# Side-chain swaps in a minibinder against a DUF3303 protein

The target is a DUF3303 domain-containing protein from an unclassified Synechococcus.

Target sequence: MQLYNVTWQFPEIEGQKAAYAKLIEYMASGAEGDHIDGFELISRTHCPQTGSGVVICKAESSMVLFKHFAPWRAMFGVEFDMQPAFTDEEVCACHKDLFEMMSA

Starting minibinder sequence: GEEEMVDLIVHAINVFYPSSPEIVKGVKEAVREAVKKVLEELGGGPFLEALAQKIFEEAHEKNEEVREKFKKEGLKDVFVKMMRLLLTQ

This is the structural model for those sequences.
Amino acid sequence: MQLYNVTWQFPEIEGQKAAYAKLIEYMASGAEGDHIDGFELISRTHCPQTGSGVVICKAESSMVLFKHFAPWRAMFGVEFDMQPAFTDEEVCACHKDLFEMMSA
Amino acid sequence: GEEEMVDLIVHAINVFYPSSPEIVKGVKEAVREAVKKVLEELGGGPFLEALAQKIFEEAHEKNEEVREKFKKEGLKDVFVKMMRLLLTQ
């Protein structure tokens, strides 16, 4: 599965109160959206002081990634930036291959 | 497609208003009918909220449990907001 760095930002910091009221309920009811097929939550952290946060996750497709985040965007206007990412092992491996090609 | 929209909307409803599998099946059928009518009648224009309200108040006379759930909880609001998102990209 593809690794993603996802950052989010509430467009207005005052809007996060309603979203966090729903997140409390969501977590208490088993967080069904975290467990959809083809999605893996690695870490989710919140920065309420700035109305932002970070998710590190894996998804099988852009549709699965959308399925996880879209309800929150639709209901609360949260802005998500989703970037494909490498692990240490992956980024090292691809750069070793690149450097070998450049030396040939 | 239309069924993919239905699945995304039902998923969004379940994120915020989890229910038993039997209730979820009824919700899915109501959402499917509503998506079809919205796409046929308005194409998701500025009257989406009013049309969704009318459809859900009148739809599925035979499944009172599902109709009451849409009426008593914010499922209509989730449907409208997901439809707007999906129609506007």

All structures here are computed rather than measured, so every effect on binding is a prediction.

1. Once H11L, V15I and K81Y are made, binding is expected to fall sharply relative to the parent, the best design so far. In the parent, binder His11 hydrogen-bonds to the backbone of target Lys67, Val15 rests against the target's Tyr26, Pro71 and Trp72, and Lys81 lies along its Ala74 and Met75. Leucine cannot make that hydrogen bond, but the variant has no reliable placement, so the cause remains open. The starting design is kept.

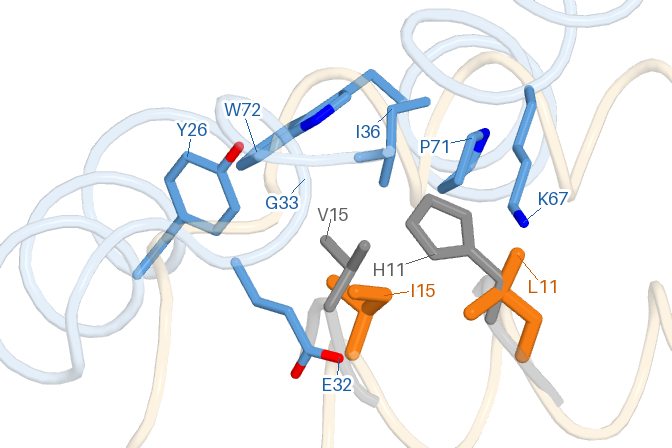
Swaps V15I and H11L, overlaid on the parent's pose near target Tyr26, Lys67, Pro71 and Trp72, with old side chains gray, new ones orange and target residues blue. In every panel, a dashed line is a polar contact in that particular model; some don't hold up in repeat predictions, and the text doesn't count them.

2. P18S, K81M and L85W leave the design a much weaker predicted binder. The parent's Pro18 only grazes target Ser29, whereas its Leu85, near Lys81 on helix 5, sits among target Phe66, Ala70, Arg73 and Ala74. Tryptophan may fit that site poorly, although the variant's position is too uncertain to tell.

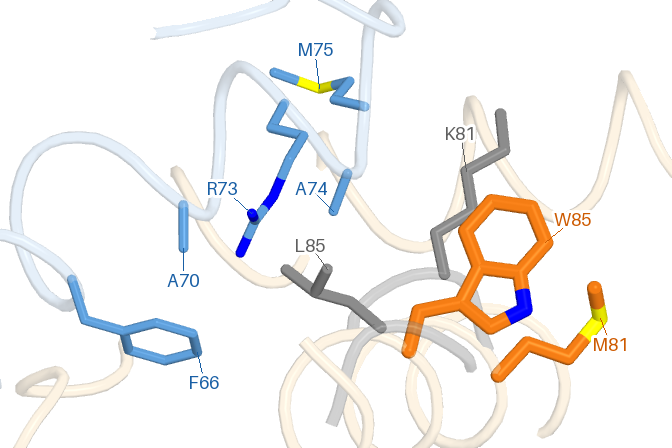
Swaps L85W and K81M with target Phe66, Ala70, Arg73, Ala74 and Met75.

3. For H11S, A12W, M82W and L85M, the computed consequence is that binding worsens greatly. In the parent, the small Ala12 meets target Pro71, and Met82 covers target Ala70 and Ala74. Tryptophans could crowd such closely apposed helices, but no dependable complex emerges to confirm this.

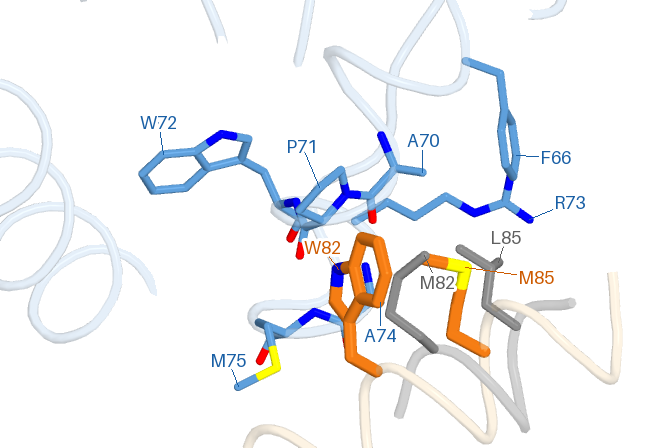
Swaps L85M and M82W, overlaid on the parent's pose near target Phe66, Ala70, Pro71 and Ala74.

4. Evaluated with K28E, F70H and D77E, the binder is predicted to bind far more strongly than the parent. On binder helix 5, Asp77 scarcely reaches target Met75, whereas Glu77 lies against it, plausibly through its extra methylene group. Binder positions 28 and 70 make no lasting target contact before or after, though the gain cannot be assigned to any one swap. All three are carried forward.

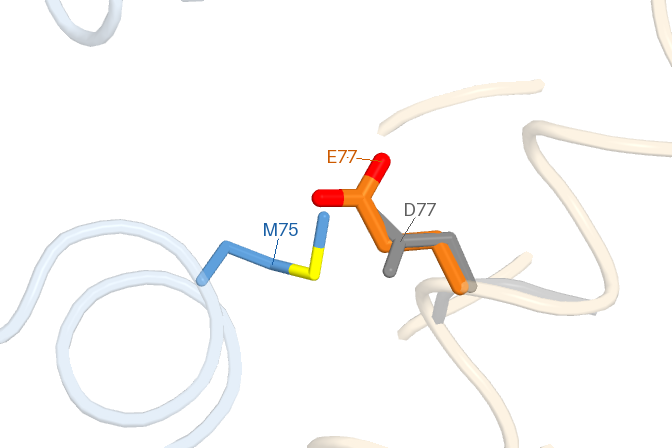
Swap D77E beside target Met75.

5. If P18H, V78M, K81V and Q89D were made, binding would probably be severely compromised. The parent's Pro18 now rests on target Ser29, its Val78 and Lys81 meet target Met75, and its Gln89 brushes target Arg73. Valine at 81 would shorten the side chain and favor a helix less, but the new contacts cannot be established. The parent is retained.

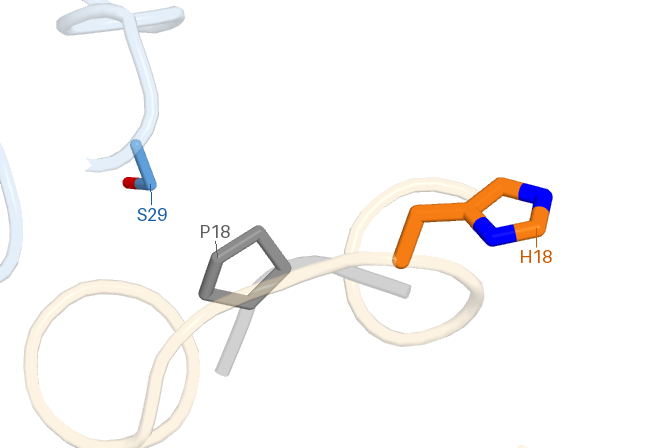
Swap P18H, overlaid on the parent's pose beside target Ser29.

6. Once N14S, F16L and L86Q are introduced, binding is expected to drop far below the parent's. Binder Asn14 is marginal, but Phe16 nestles among target Lys22, Pro71, Trp72, Met75 and Phe76, and binder Leu86 touches target Phe66. A smaller residue at 16 and a polar one at 86 may both sacrifice hydrophobic burial, although the variant cannot be placed with any certainty.

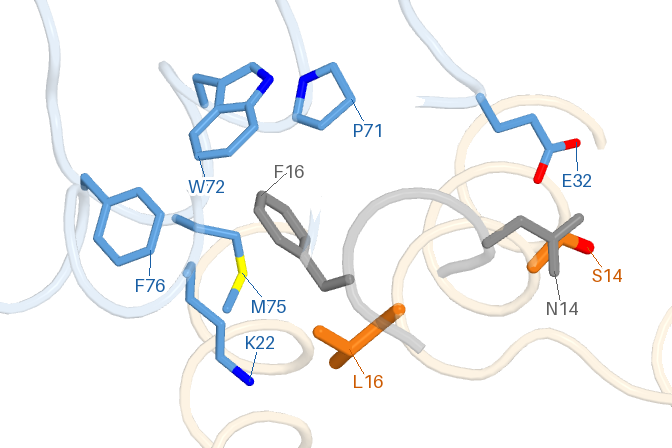
Swaps F16L and N14S, overlaid on the parent's pose near target Lys22, Glu32, Trp72 and Phe76.

7. L48D and A50G leave the design a stronger predicted binder. Neither binder position, 48 in a loop or 50 in helix 3, steadily touches the target in either form. Elsewhere, binder Gln89 gains a hydrogen bond to target Arg73. The benefit is presumably indirect, perhaps through an adjustment near the start of helix 3, and this variant becomes the parent.

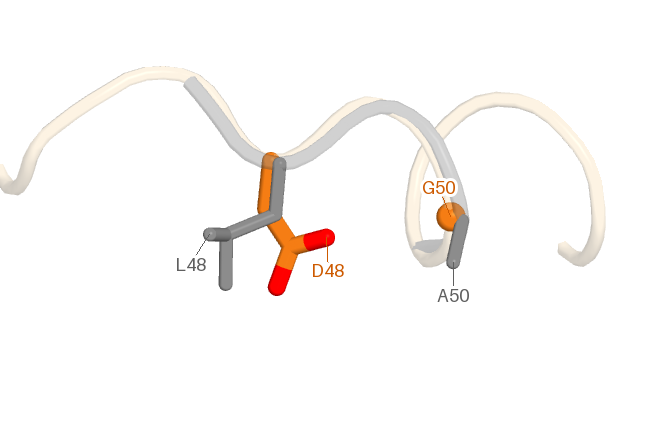
Swaps L48D and A50G, with no target residue close enough to draw.

8. For E4I and L85F, the modelled consequence is that binding worsens greatly. Binder position 4 still only skims target Met63, and Phe85 keeps the leucine's partners. Binder Tyr17 gains a hydrogen bond to target Lys22, but binder Leu8, Val15 and Lys81 lose contact with target Met63, Pro71 and Ala74, respectively. One reading is that the rigid ring is accommodated at the expense of packing elsewhere.

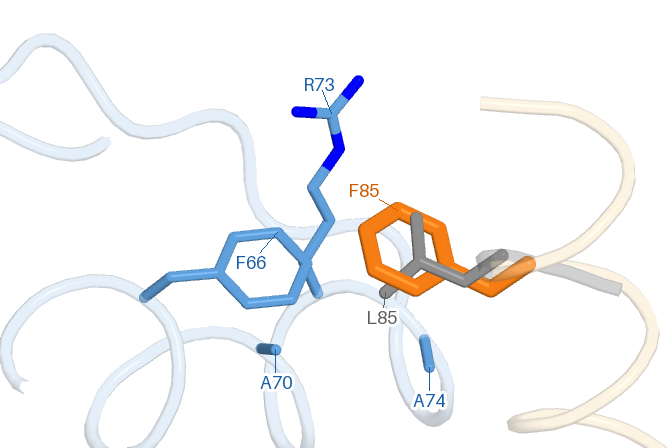
Swap L85F among target Phe66, Ala70, Arg73 and Ala74.

9. Evaluated with A12Y, K81I and L85Q, the binder is predicted to bind far more weakly than the parent. The swaps put a large ring where alanine meets target Pro71, a branched chain beside target Met75, and an amide where leucine covers target Phe66. Any could disturb the fit, and no trustworthy arrangement is available to distinguish them.

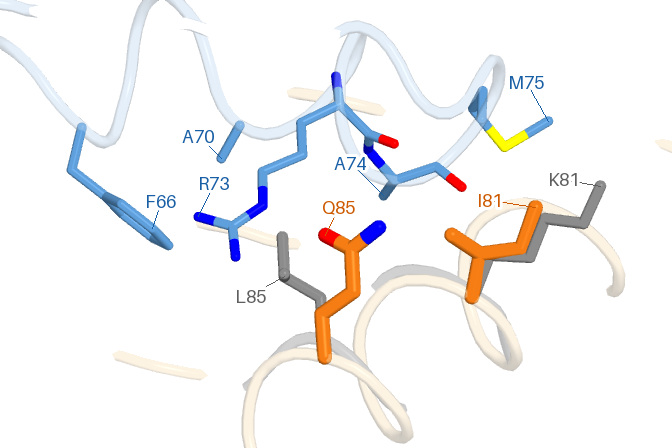
Swaps L85Q and K81I, overlaid on the parent's pose near target Phe66, Arg73, Ala74 and Met75.

10. If G26V, H60F and G74K were made, predicted binding would be essentially untouched. These positions, in binder helices 2, 3 and 5, have no persistent target contact before or after, which may be why such different side chains are tolerated. The swaps are not carried forward.

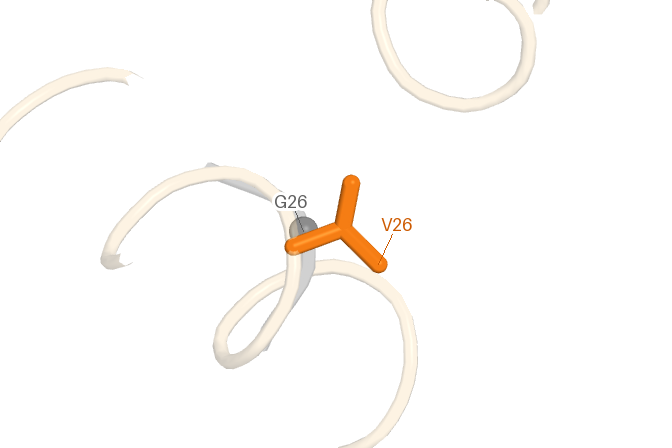
Swap G26V, with no target residue near enough to show.

11. Once G44D and Q89N are made, binding is expected to stay about level with the parent's. Binder loop position 44 remains out of steady contact. The shorter Asn89 gives up glutamine's packing against target Arg73 but preserves the hydrogen bond, suggesting that either amide can serve here. The parent stands.

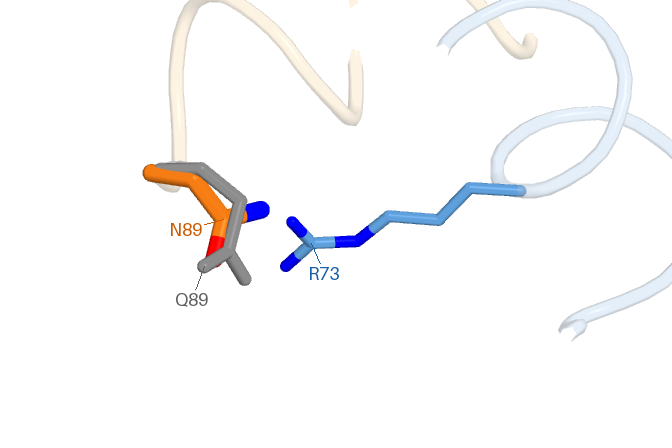
Swap Q89N beside target Arg73.

12. K25E, E29K, I55K and N63I leave the design a much weaker predicted binder. None of these binder positions steadily engages the target, so the contacts do not explain the loss. Reversing charges on helix 2, or replacing a hydrophobic residue of helix 3 with lysine, might unsettle the binder's own fold.

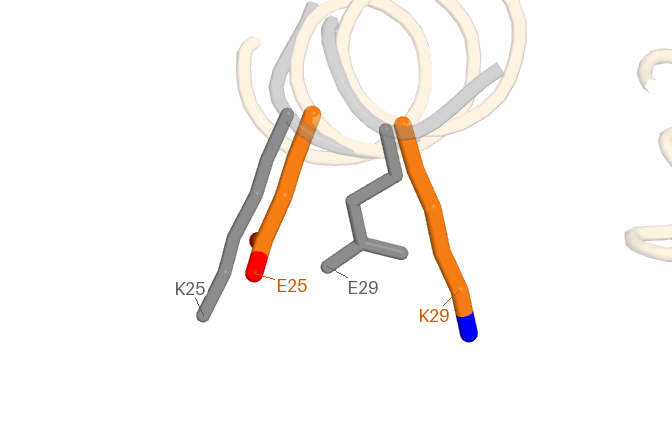
Swaps K25E and E29K, with no target residue within drawing range.

13. For A12F, L85D, L86V and Q89D, the predicted consequence is a steep decline in binding. The parent's Leu85 and Leu86 cover target Phe66, its Ala12 abuts target Pro71, and its Gln89 hydrogen-bonds to target Arg73. Aspartate could in principle pair with that arginine, but lost hydrophobic surface and added bulk at 12 may matter more. How the variant would sit is unresolved.

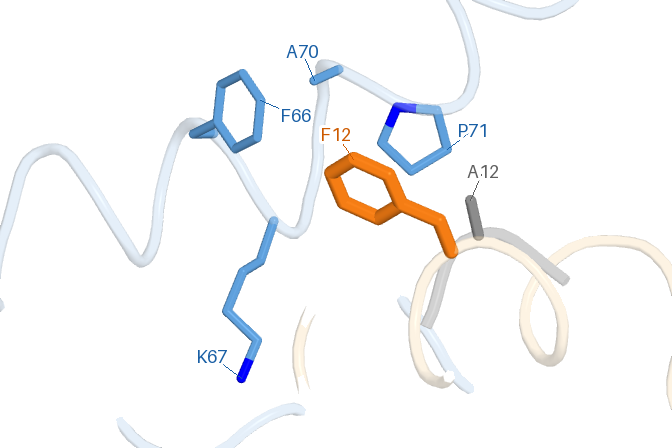
Swap A12F with target Phe66, Lys67, Ala70 and Pro71.

14. Evaluated with E29V, H60F, N63H and G74D, the binder is predicted to bind more strongly than the parent. None of the four positions holds a target contact, old or new. Elsewhere, binder Tyr17 gains a hydrogen bond to target Lys22, and binder Gln89 trades its bond to target Arg73 for packing against target Phe66. A subtle reseating may be responsible, and all four swaps are carried forward.

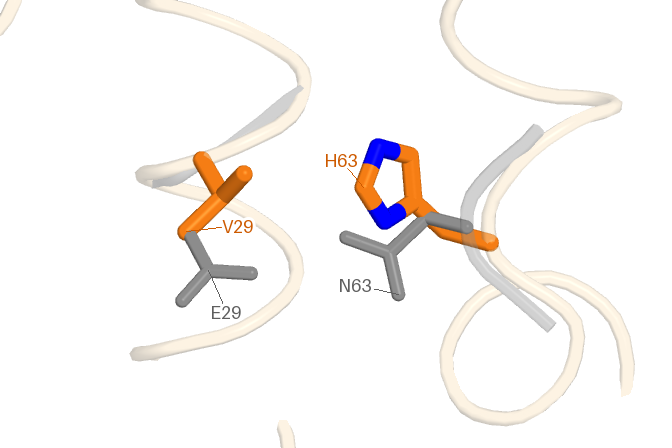
Swaps E29V and N63H, with no target residue close enough to appear.

15. If L8F, V15A, K81R and L85F were made, modelled binding would be compromised. Both new phenylalanines lose the leucines' contact with target Phe66. Binder Ala15 gives up valine's packing against target Tyr26, Pro71 and Trp72, merely brushing Tyr26, Glu32 and Gly33. Binder Arg81 keeps the lysine's partners and Pro18 gains contact with target Glu32, apparently too little to offset the lost hydrophobic packing. The parent is kept.

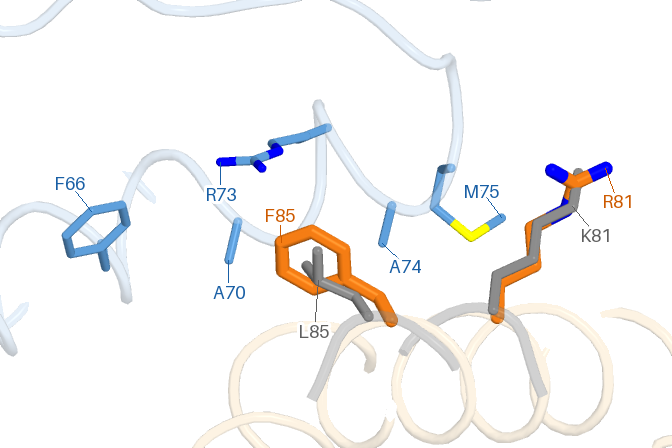
Swaps L85F and K81R with target Phe66, Ala70, Arg73, Ala74 and Met75.

16. Once H11Y, V15L, F16L and K81R are introduced, binding is expected to decrease sharply. Binder Tyr11 reaches target Gly33, Ile36 and Pro71 but forfeits the bond to the Lys67 backbone. Binder Leu16 loses target Pro71, Trp72 and Phe76, and its backbone replaces Tyr17 in bonding to target Lys22. Binder positions 15 and 81 keep their partners, and Gln89 again bonds to target Arg73. The losses at 11 and 16 seem the likeliest causes.

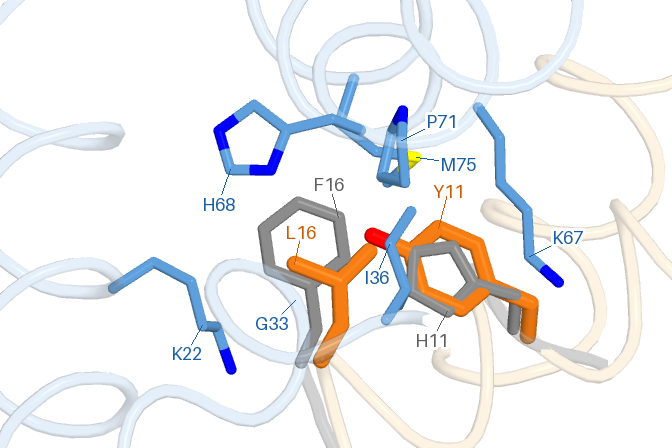
Swaps F16L and H11Y with target Lys22, Ile36, Lys67, Pro71 and Met75.

17. D7W, H11L, Y17W and Q89W leave the design a far weaker predicted binder. The parent's Asp7 forms a salt bridge with target Lys67, its His11 bonds to that residue's backbone, its Tyr17 bonds to target Lys22, and its Gln89 leans on target Phe66. Largely nonpolar replacements would probably erase the polar links, although no credible binding geometry is obtained.

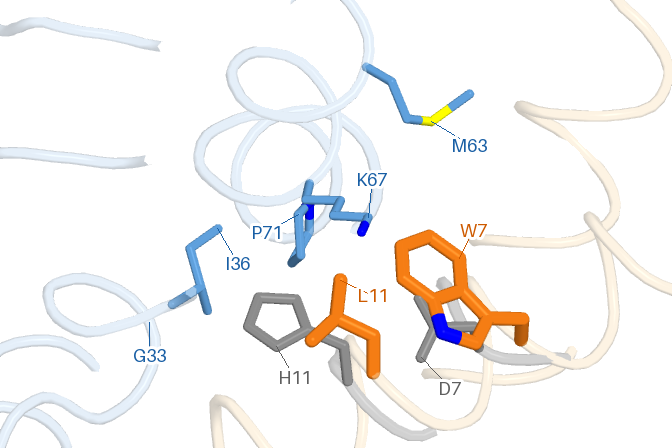
Swaps H11L and D7W, overlaid on the parent's pose near target Ile36, Met63, Lys67 and Pro71.

18. For F16G, V78W and Q89V, the computed consequence is that binding worsens. Binder Gly16 loses all the ring's packing, making only a backbone hydrogen bond to target Lys22. Binder Val89 hardly reaches target Phe66, Tyr17 loses its hydrogen bond, and Lys81 leaves target Ala74. However, binder Trp78 extends beyond target Met75 to Lys22 and Phe76, and may partly fill the vacated space.

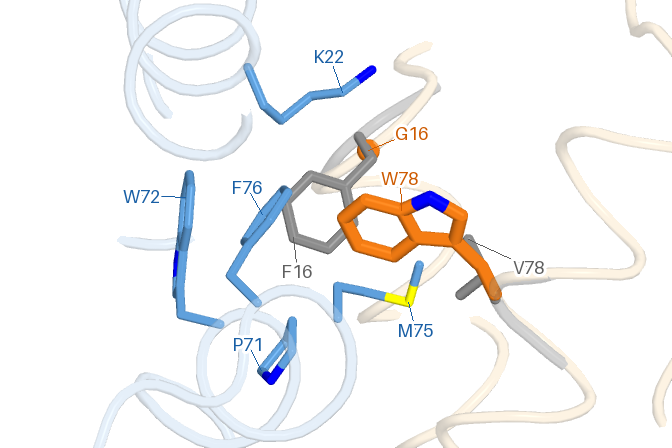
Swaps F16G and V78W with target Lys22, Pro71, Trp72, Met75 and Phe76.

19. Evaluated with A12S, F16L and L85Y, the binder is predicted to bind far more weakly than the parent. Binder Ser12 and Tyr85 keep the earlier contacts but bring hydroxyls to mostly nonpolar surfaces. Binder Leu16 loses target Pro71 and Trp72, and its backbone bonds to target Lys22 in place of Tyr17. Binder Lys81 also leaves target Ala74. Reduced aromatic packing plausibly contributes, and the parent is retained.

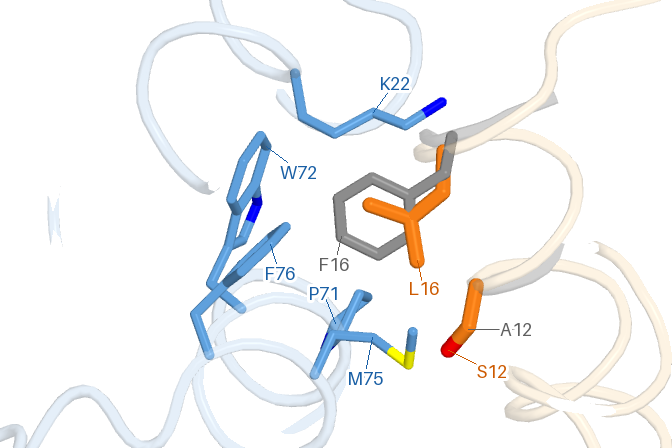
Swaps F16L and A12S with target Lys22, Pro71, Trp72, Met75 and Phe76.

The best design overall is variant 14, which combines K28E, F70H and D77E with L48D and A50G, and with E29V, H60F, N63H and G74D. It is predicted to bind far better than the starting design, and its interface is modelled with confidence.

Final sequence: GEEEMVDLIVHAINVFYPSSPEIVKGVEVAVREAVKKVLEELGGGPFDEGLAQKIFEEAFEKHEEVREKHKKEDLKEVFVKMMRLLLTQ

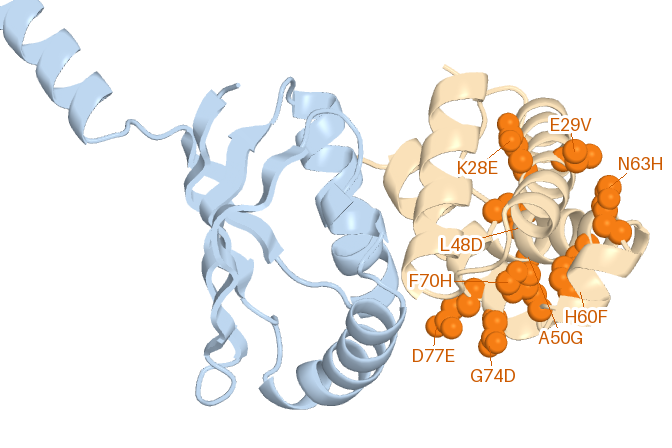
The final complex, with the target pale blue, the binder pale orange and side chains that differ from the start as orange spheres.

The predictions favor a binder whose helices 1 and 5 cover the target's largely hydrophobic stretch from Met63 to Phe76. On helix 1, they favor aromatic Phe16 against target Pro71, Trp72, Met75 and Phe76, supported by small Ala12 and aliphatic Leu8 and Val15. On helix 5, they favor Leu85 and Leu86 over target Phe66, flexible Met82 over target Ala70 and Ala74, and Glu77, Val78 and Lys81 around target Met75. Polar partners complete the interface, with binder Asp7 and His11 engaging target Lys67, and binder Tyr17 engaging target Lys22.

The predictions disfavor shrinking binder Phe16, enlarging Ala12, removing the hydrogen bond of His11, or giving position 85 an aromatic or polar side chain, although each is inferred from swaps made in groups. Every predicted improvement leaves this core intact and alters its rim or positions away from the target, but even distant swaps can be costly, perhaps when they disturb the fold.